# Nanobody mutations at a CutA interface

The starting design is a 116-residue nanobody that sits against a helical patch and adjoining loop of CutA, a divalent-cation tolerance protein from Cyanobacteriota. All structures and binding outcomes here come from computation, and none has been measured in an experiment.

Target sequence: MTNFGVVYVTASSQAEAEMIADALVRDGLAACVSLFPIQSVYIWQQEICRESEWQLLVKTRQEQYPAIEAKVKILHSYTTPEIIFLPIVTGCPTYLEWMHTQTASSQP

Starting nanobody: QVQLVESGGGLVQPGGRLRLSCAASGFTFDLDTAQWYRQSPGTERELVAAISLETGITDYGDSVKGRFTISRDNAKTTVYLEMNSLKPEDTATYYCSAKDDYTRYWGRGTQVTVSS

Residues are numbered sequentially along each chain, without an antibody numbering scheme. Nanobody T33, A50 and I57 gather around target I74, while framework residue L47 lies against target M19 and L75. Nanobody Q35, K99, D101 and R104 hydrogen-bond to the target backbone between K73 and T80. Nanobody D32, D59 and D62 form salt bridges with target K73, K71 and R26, respectively.

Each variant is compared with the parent sequence, meaning the best design up to that point.

1. K99 in CDR3 hydrogen-bonds to the backbone of target K73, H76 and Y78 and rests against T79. What happens to predicted binding if K99I is introduced? It decreases sharply, and no reliable pose emerges. A rigid, branched hydrophobic side chain may fit poorly beside this polar stretch of backbone.

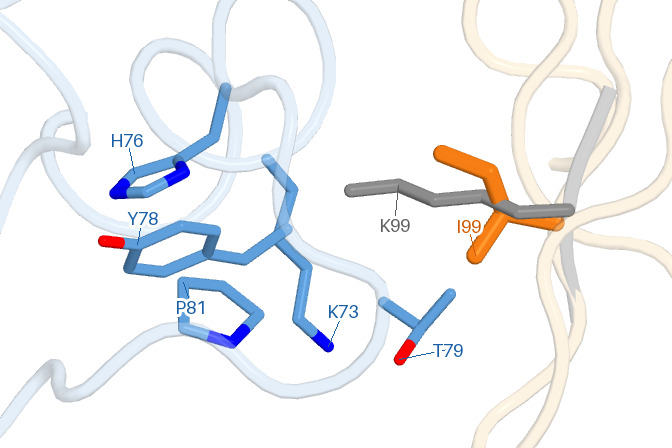
K99I near target K73, H76, Y78 and T79, with the old side chain in gray, the new one in orange and target residues in blue. These views use one predicted model apiece and draw its polar contacts as dashes; a bond that most other predictions lack is treated as absent in the text.

2. D100 in CDR3 only grazes target T79. Does D100Y make the modelled association less stable? Yes, much less stable, and the nanobody cannot be placed with confidence. So marginal a contact does not explain the loss, but a large aromatic ring might disturb the shape of CDR3.

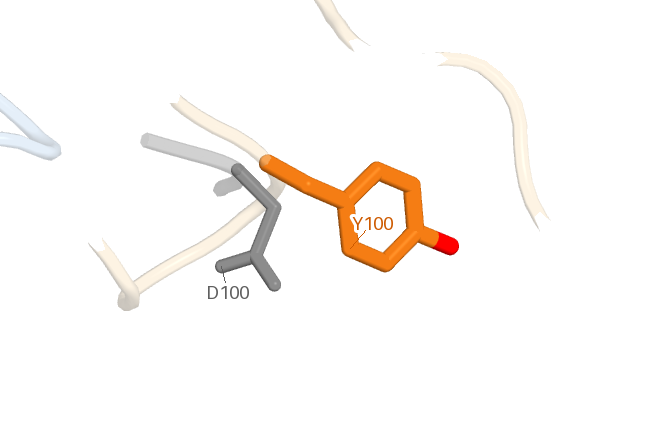
D100Y, with no target residue close enough to be drawn.

3. Q35 in CDR1 hydrogen-bonds to the backbone of target I74. R104 in CDR3 bonds to the backbone of target H76 and S77 and lies against S77. Would one expect a variant with Q35F and R104L to bind less well than the parent sequence? Yes, far weaker binding is expected, with no dependable pose. Neither new side chain can donate a hydrogen bond, though this variant alone cannot apportion the blame.

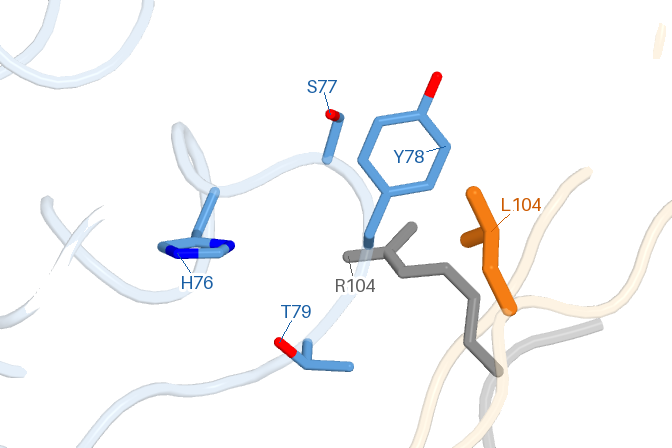
R104L beside target H76, S77, Y78 and T79.

4. T103 in CDR3 has only a glancing contact with target T79. What does T103E do to predicted binding? Binding stays about where it was, so the mutation is not kept. E103 also just brushes target T79, while nanobody K99 stops packing against that residue. The position seems peripheral enough to accept a charge without profiting from it.

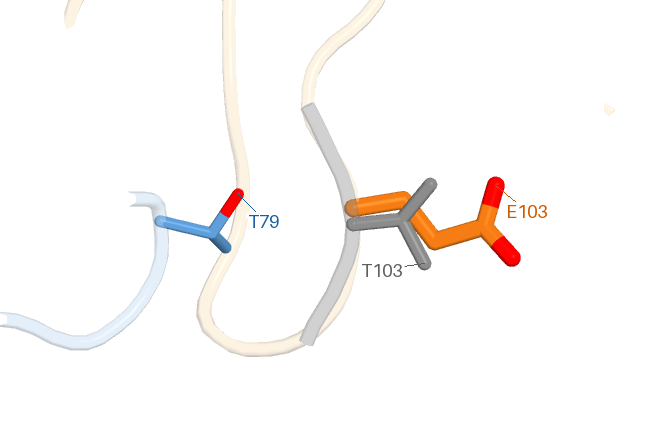
T103E next to target T79.

5. I57 in CDR2 packs against A70 and I74 on the target helix. Does I57W destabilize the computed complex? Yes, severely, and no trustworthy pose is found. Tryptophan keeps the hydrophobic character, but its broad, rigid ring is probably too bulky for the space against the helix.

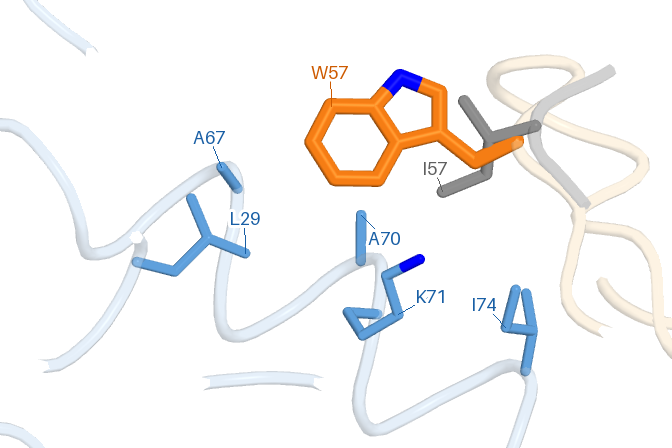
I57W among target L29, A67, A70, K71 and I74.

6. K99 still bonds to the backbone of target K73, H76 and Y78 and touches T79. Would one expect the K99S variant to bind less well than the parent sequence? No, comparable binding is expected, and the parent sequence stays. S99 makes no persistent contact with the target, so the lysine's hydrogen bonds appear dispensable. This suggests that K99I suffers more from what isoleucine adds than from the loss of lysine.

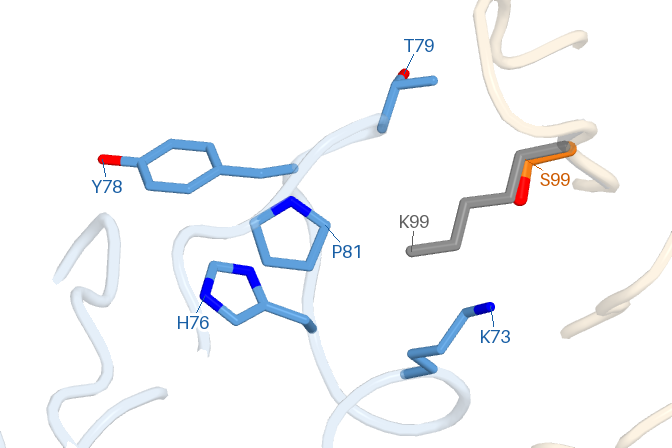
K99S near target K73, H76, Y78 and T79.

7. In CDR2, A50 sits against target I74, and I51 scarcely reaches the same residue. What happens to predicted binding when A50T and I51L are introduced together? It falls steeply, leaving the pose uncertain. Threonine could crowd target I74, or leucine could shift the strand that supports CDR2. The two effects cannot be separated here.

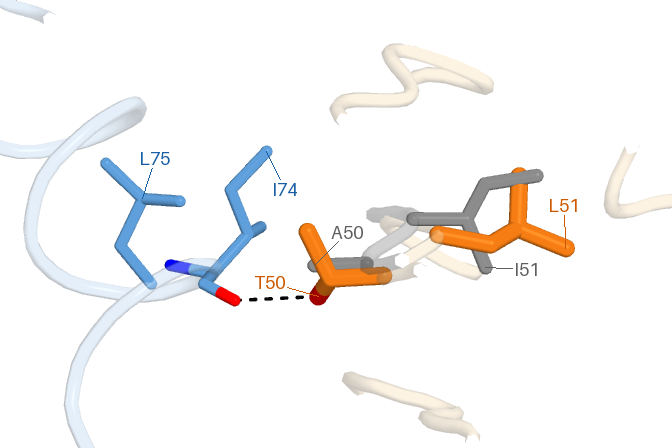
A50T and I51L beside target I74 and L75.

8. Q35 offers its side-chain amide to the backbone of target I74. Does Q35F on its own make the modelled association less stable? Yes, far less stable, with no convincing pose. Phenylalanine probably leaves that backbone without a polar partner while adding bulk. This mutation is enough to account for the loss in variant 3, so the effect of R104L remains unknown.

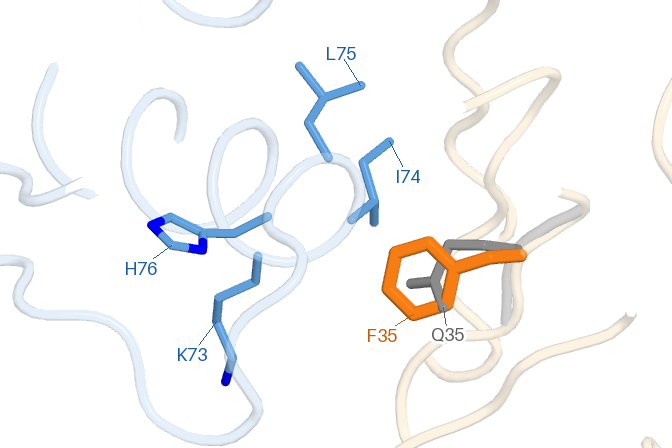
Q35F laid onto the parent's pose, near target K73, I74, L75 and H76.

9. D101 in CDR3 makes a backbone hydrogen bond with target T80. Is the D101Y variant expected to bind less well than the parent sequence? Yes, weaker binding is expected, and its placement is unclear. A backbone bond could in principle survive the swap, so the aspartate's small size or negative charge may matter too.

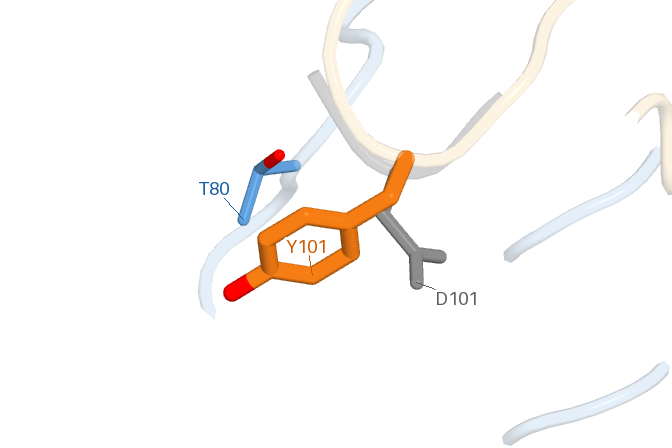
D101Y next to target T80.

10. I57 lies on target A70 and I74. What happens to predicted binding with I57M? It increases, and this variant becomes the parent sequence. M57 keeps those contacts and also reaches target K71. Nanobody Q35 gains a hydrogen bond to the backbone of target H76 and R104 gains one to that of Y78, while K99 loses its bonds to target K73 and Y78. Slender, flexible methionine can probably follow the helix surface in a way that tryptophan cannot.

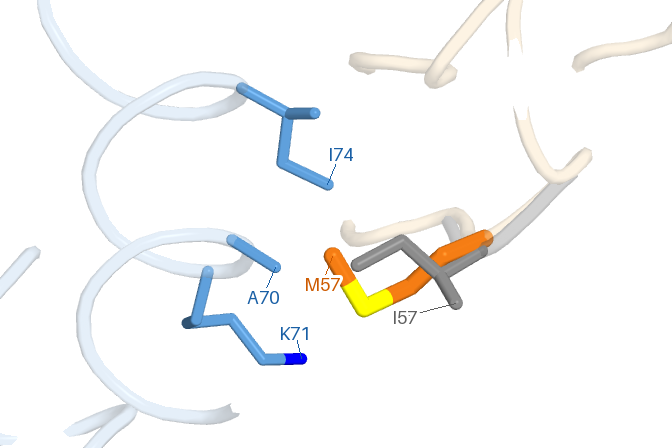
I57M against target A70, K71 and I74.

11. In the new parent sequence, T58 in CDR2 only skims target K71 and I74. Does T58S make the computed association less stable? No, it becomes more stable, and T58S is carried forward alongside I57M. S58 skims the same residues, so the contacts do not explain the gain. Removing a methyl group may let CDR2 settle more comfortably.

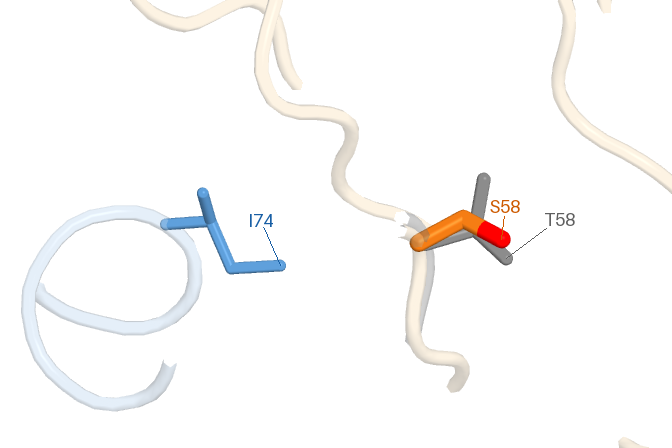
T58S near target I74.

12. Q35 now hydrogen-bonds to the backbone of both target I74 and H76. Would one expect the Q35L variant to bind less well than the parent sequence? Yes, much weaker binding is expected, and no reliable pose is obtained. Leucine is close to glutamine in size, so this result and Q35F together point to the missing polar amide more than to bulk.

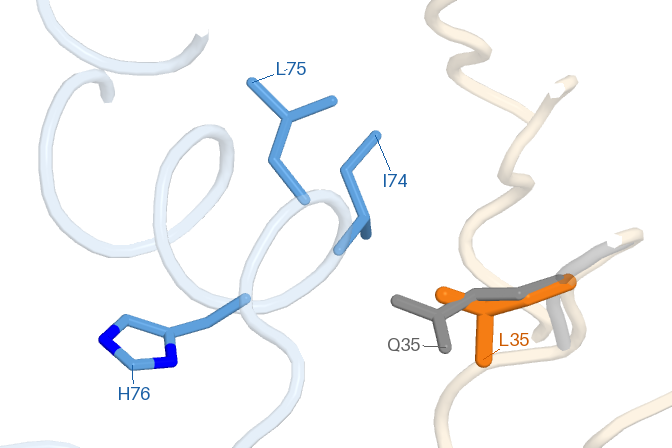
Q35L laid onto the parent's pose, near target I74, L75 and H76.

13. S52 in CDR2 makes only faint contact with target I74. How does predicted binding respond to S52I? It drops sharply, and the nanobody has no well-defined placement. Although a hydrophobic target residue is nearby, there may be too little room for isoleucine, or the serine may help hold CDR2 in shape.

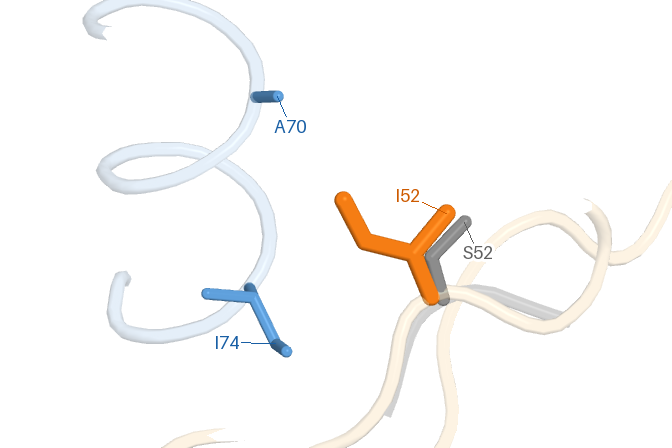
S52I near target A70 and I74.

14. D32 in CDR1, initially salt-bridged to target K73, hardly touches it in the current parent sequence. Does D32W make the modelled association less stable? Yes, it becomes less stable. W32 finds no lasting target contact. Nanobody K99 bonds again to the backbone of target K73, H76 and Y78 but leaves T79, and R104 loses its bond to target Y78. The ring seems to add no useful packing while removing a charge that complements the target lysine.

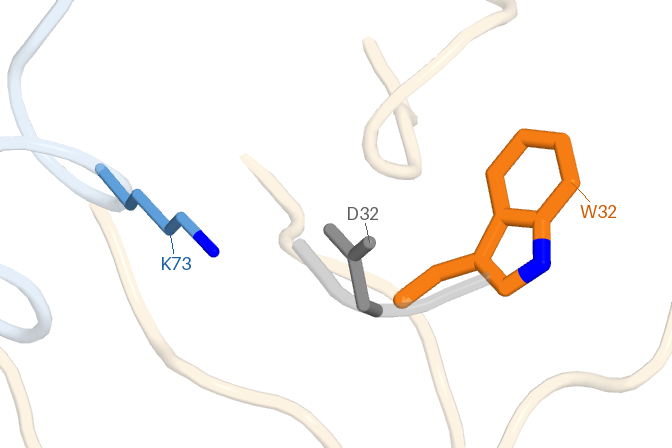
D32W near target K73.

15. D59 in CDR2 forms a salt bridge with target K71 and packs against L75, but also lies near the negatively charged target D27. Is the D59N variant expected to bind less well than the parent sequence? Yes, far weaker binding is expected. N59 hydrogen-bonds to target K71 and packs against K71 and L75, while nanobody K99 and R104 lose their packing on target T79 and S77, respectively. The salt bridge is apparently worth more than relief from the nearby repulsion.

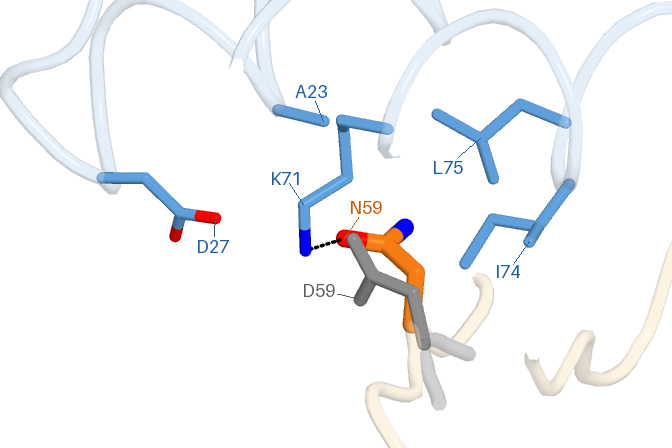
D59N among target A23, D27, K71, I74 and L75.

16. D100 remains at the very edge of target T79. What happens to predicted binding if D100I is introduced? It decreases greatly, and the pose cannot be pinned down. As with D100Y, direct contacts offer little explanation. Both results suggest that a bulky, more hydrophobic residue here disfavors the CDR3 conformation used for binding.

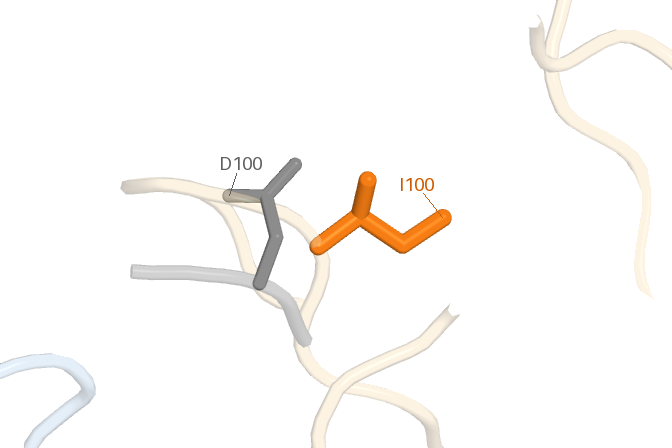
D100I, with no target residue near enough to be drawn.

17. In the current parent sequence, K99 simply rests against target T79. Does K99F destabilize the computed complex? Yes, the association becomes less stable. F99 packs against target H76 instead, and nanobody R104 loses its bond to the backbone of target Y78. Taken with K99I and K99S, this suggests that the site accepts polar side chains, long or short, more readily than bulky hydrophobic ones.

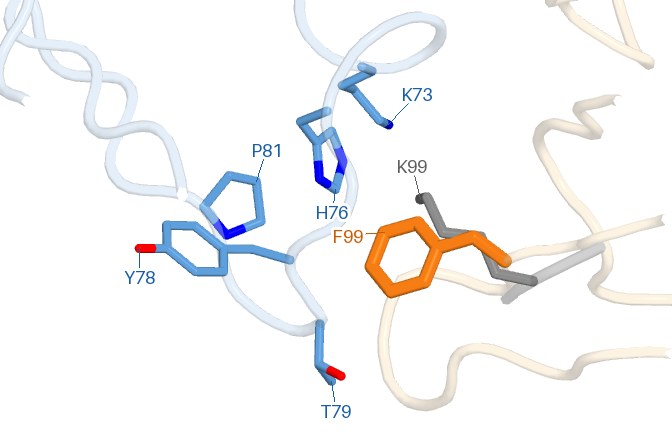
K99F near target K73, H76, Y78 and T79.

18. T33 in CDR1 packs against target I74. Would one expect the T33G variant to bind less well than the parent sequence? Yes, much weaker binding is expected. G33 has no consistent target contact. Nanobody Q35 loses its bond to target H76 and K99 leaves target T79, although D59 gains packing on target K71. Removing the side chain probably opens a gap beside target I74 and may loosen CDR1.

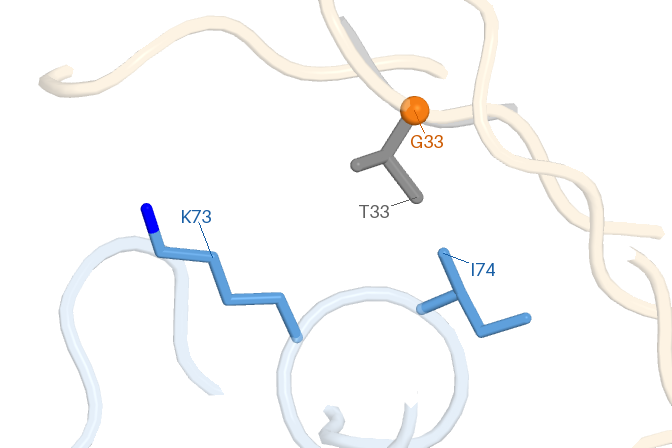
T33G beside target K73 and I74.

19. T33 rests on target I74, while D100 just brushes target T79. What happens to predicted binding when T33I and D100N are introduced together? It increases, and both mutations are kept. I33 packs against target K73 as well as I74, and N100 still only brushes target T79. Nanobody K99 trades its packing on target T79 for bonds to the backbone of K73, H76 and Y78. Isoleucine plausibly covers more of the helix while asparagine preserves a small polar residue in CDR3, but neither mutation is tested alone, so the gain belongs to the pair.

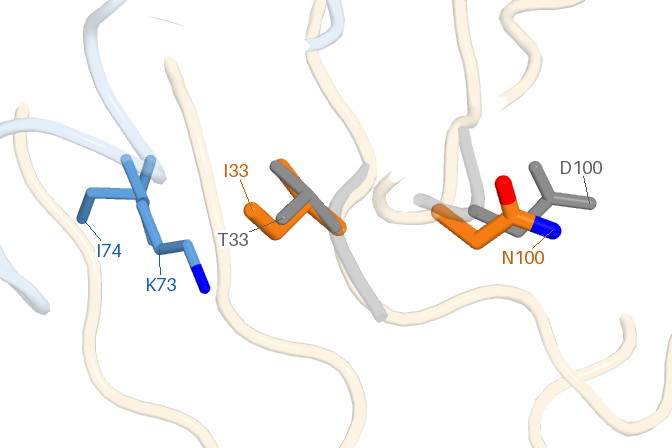
T33I and D100N, with target K73 and I74 drawn.

The best design overall carries T33I, I57M, T58S and D100N. Its predicted binding is far better than that of the starting design, though the modelled interface is only moderately confident.

Final nanobody: QVQLVESGGGLVQPGGRLRLSCAASGFTFDLDIAQWYRQSPGTERELVAAISLETGMSDYGDSVKGRFTISRDNAKTTVYLEMNSLKPEDTATYYCSAKNDYTRYWGRGTQVTVSS

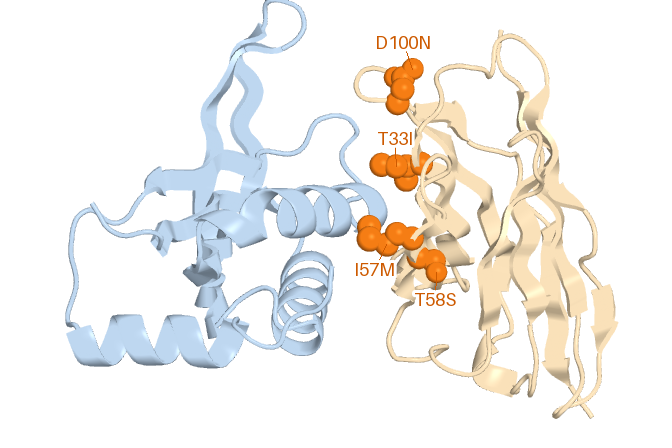
The whole final complex, with the target in pale blue, the nanobody in pale orange and side chains that differ from the start as orange spheres.

The predictions favor a binder that fits closely around target I74. That means flexible, hydrophobic methionine at nanobody position 57 and a side chain at 33 that reaches the helix, with isoleucine present in the best design. Small residues remain at 50 and 52, and serine is preferred to threonine at 58. Nanobody L47 covers target M19 and L75, though it is never varied.

Around this packing, the predictions favor polar partners: nanobody Q35 for the backbone of target I74 and H76, and a negative charge at 59 for target K71. In the final model, nanobody D101 pairs with target K73 and bonds to T80, R104 bonds to the backbone from target H76 to Y78, and D62 pairs with target R26. The separate contributions of R104 and D62 are untested. Positions 99 and 100 appear to suit polar residues, and 103 tolerates glutamate.

The changes to avoid, by these predictions, are replacing the amide at nanobody position 35 with a hydrophobic group, neutralizing 59, stripping the side chain from 33, enlarging 57 to tryptophan, combining A50T with I51L, and putting bulky hydrophobic or aromatic residues at 32, 52, 99, 100 or 101.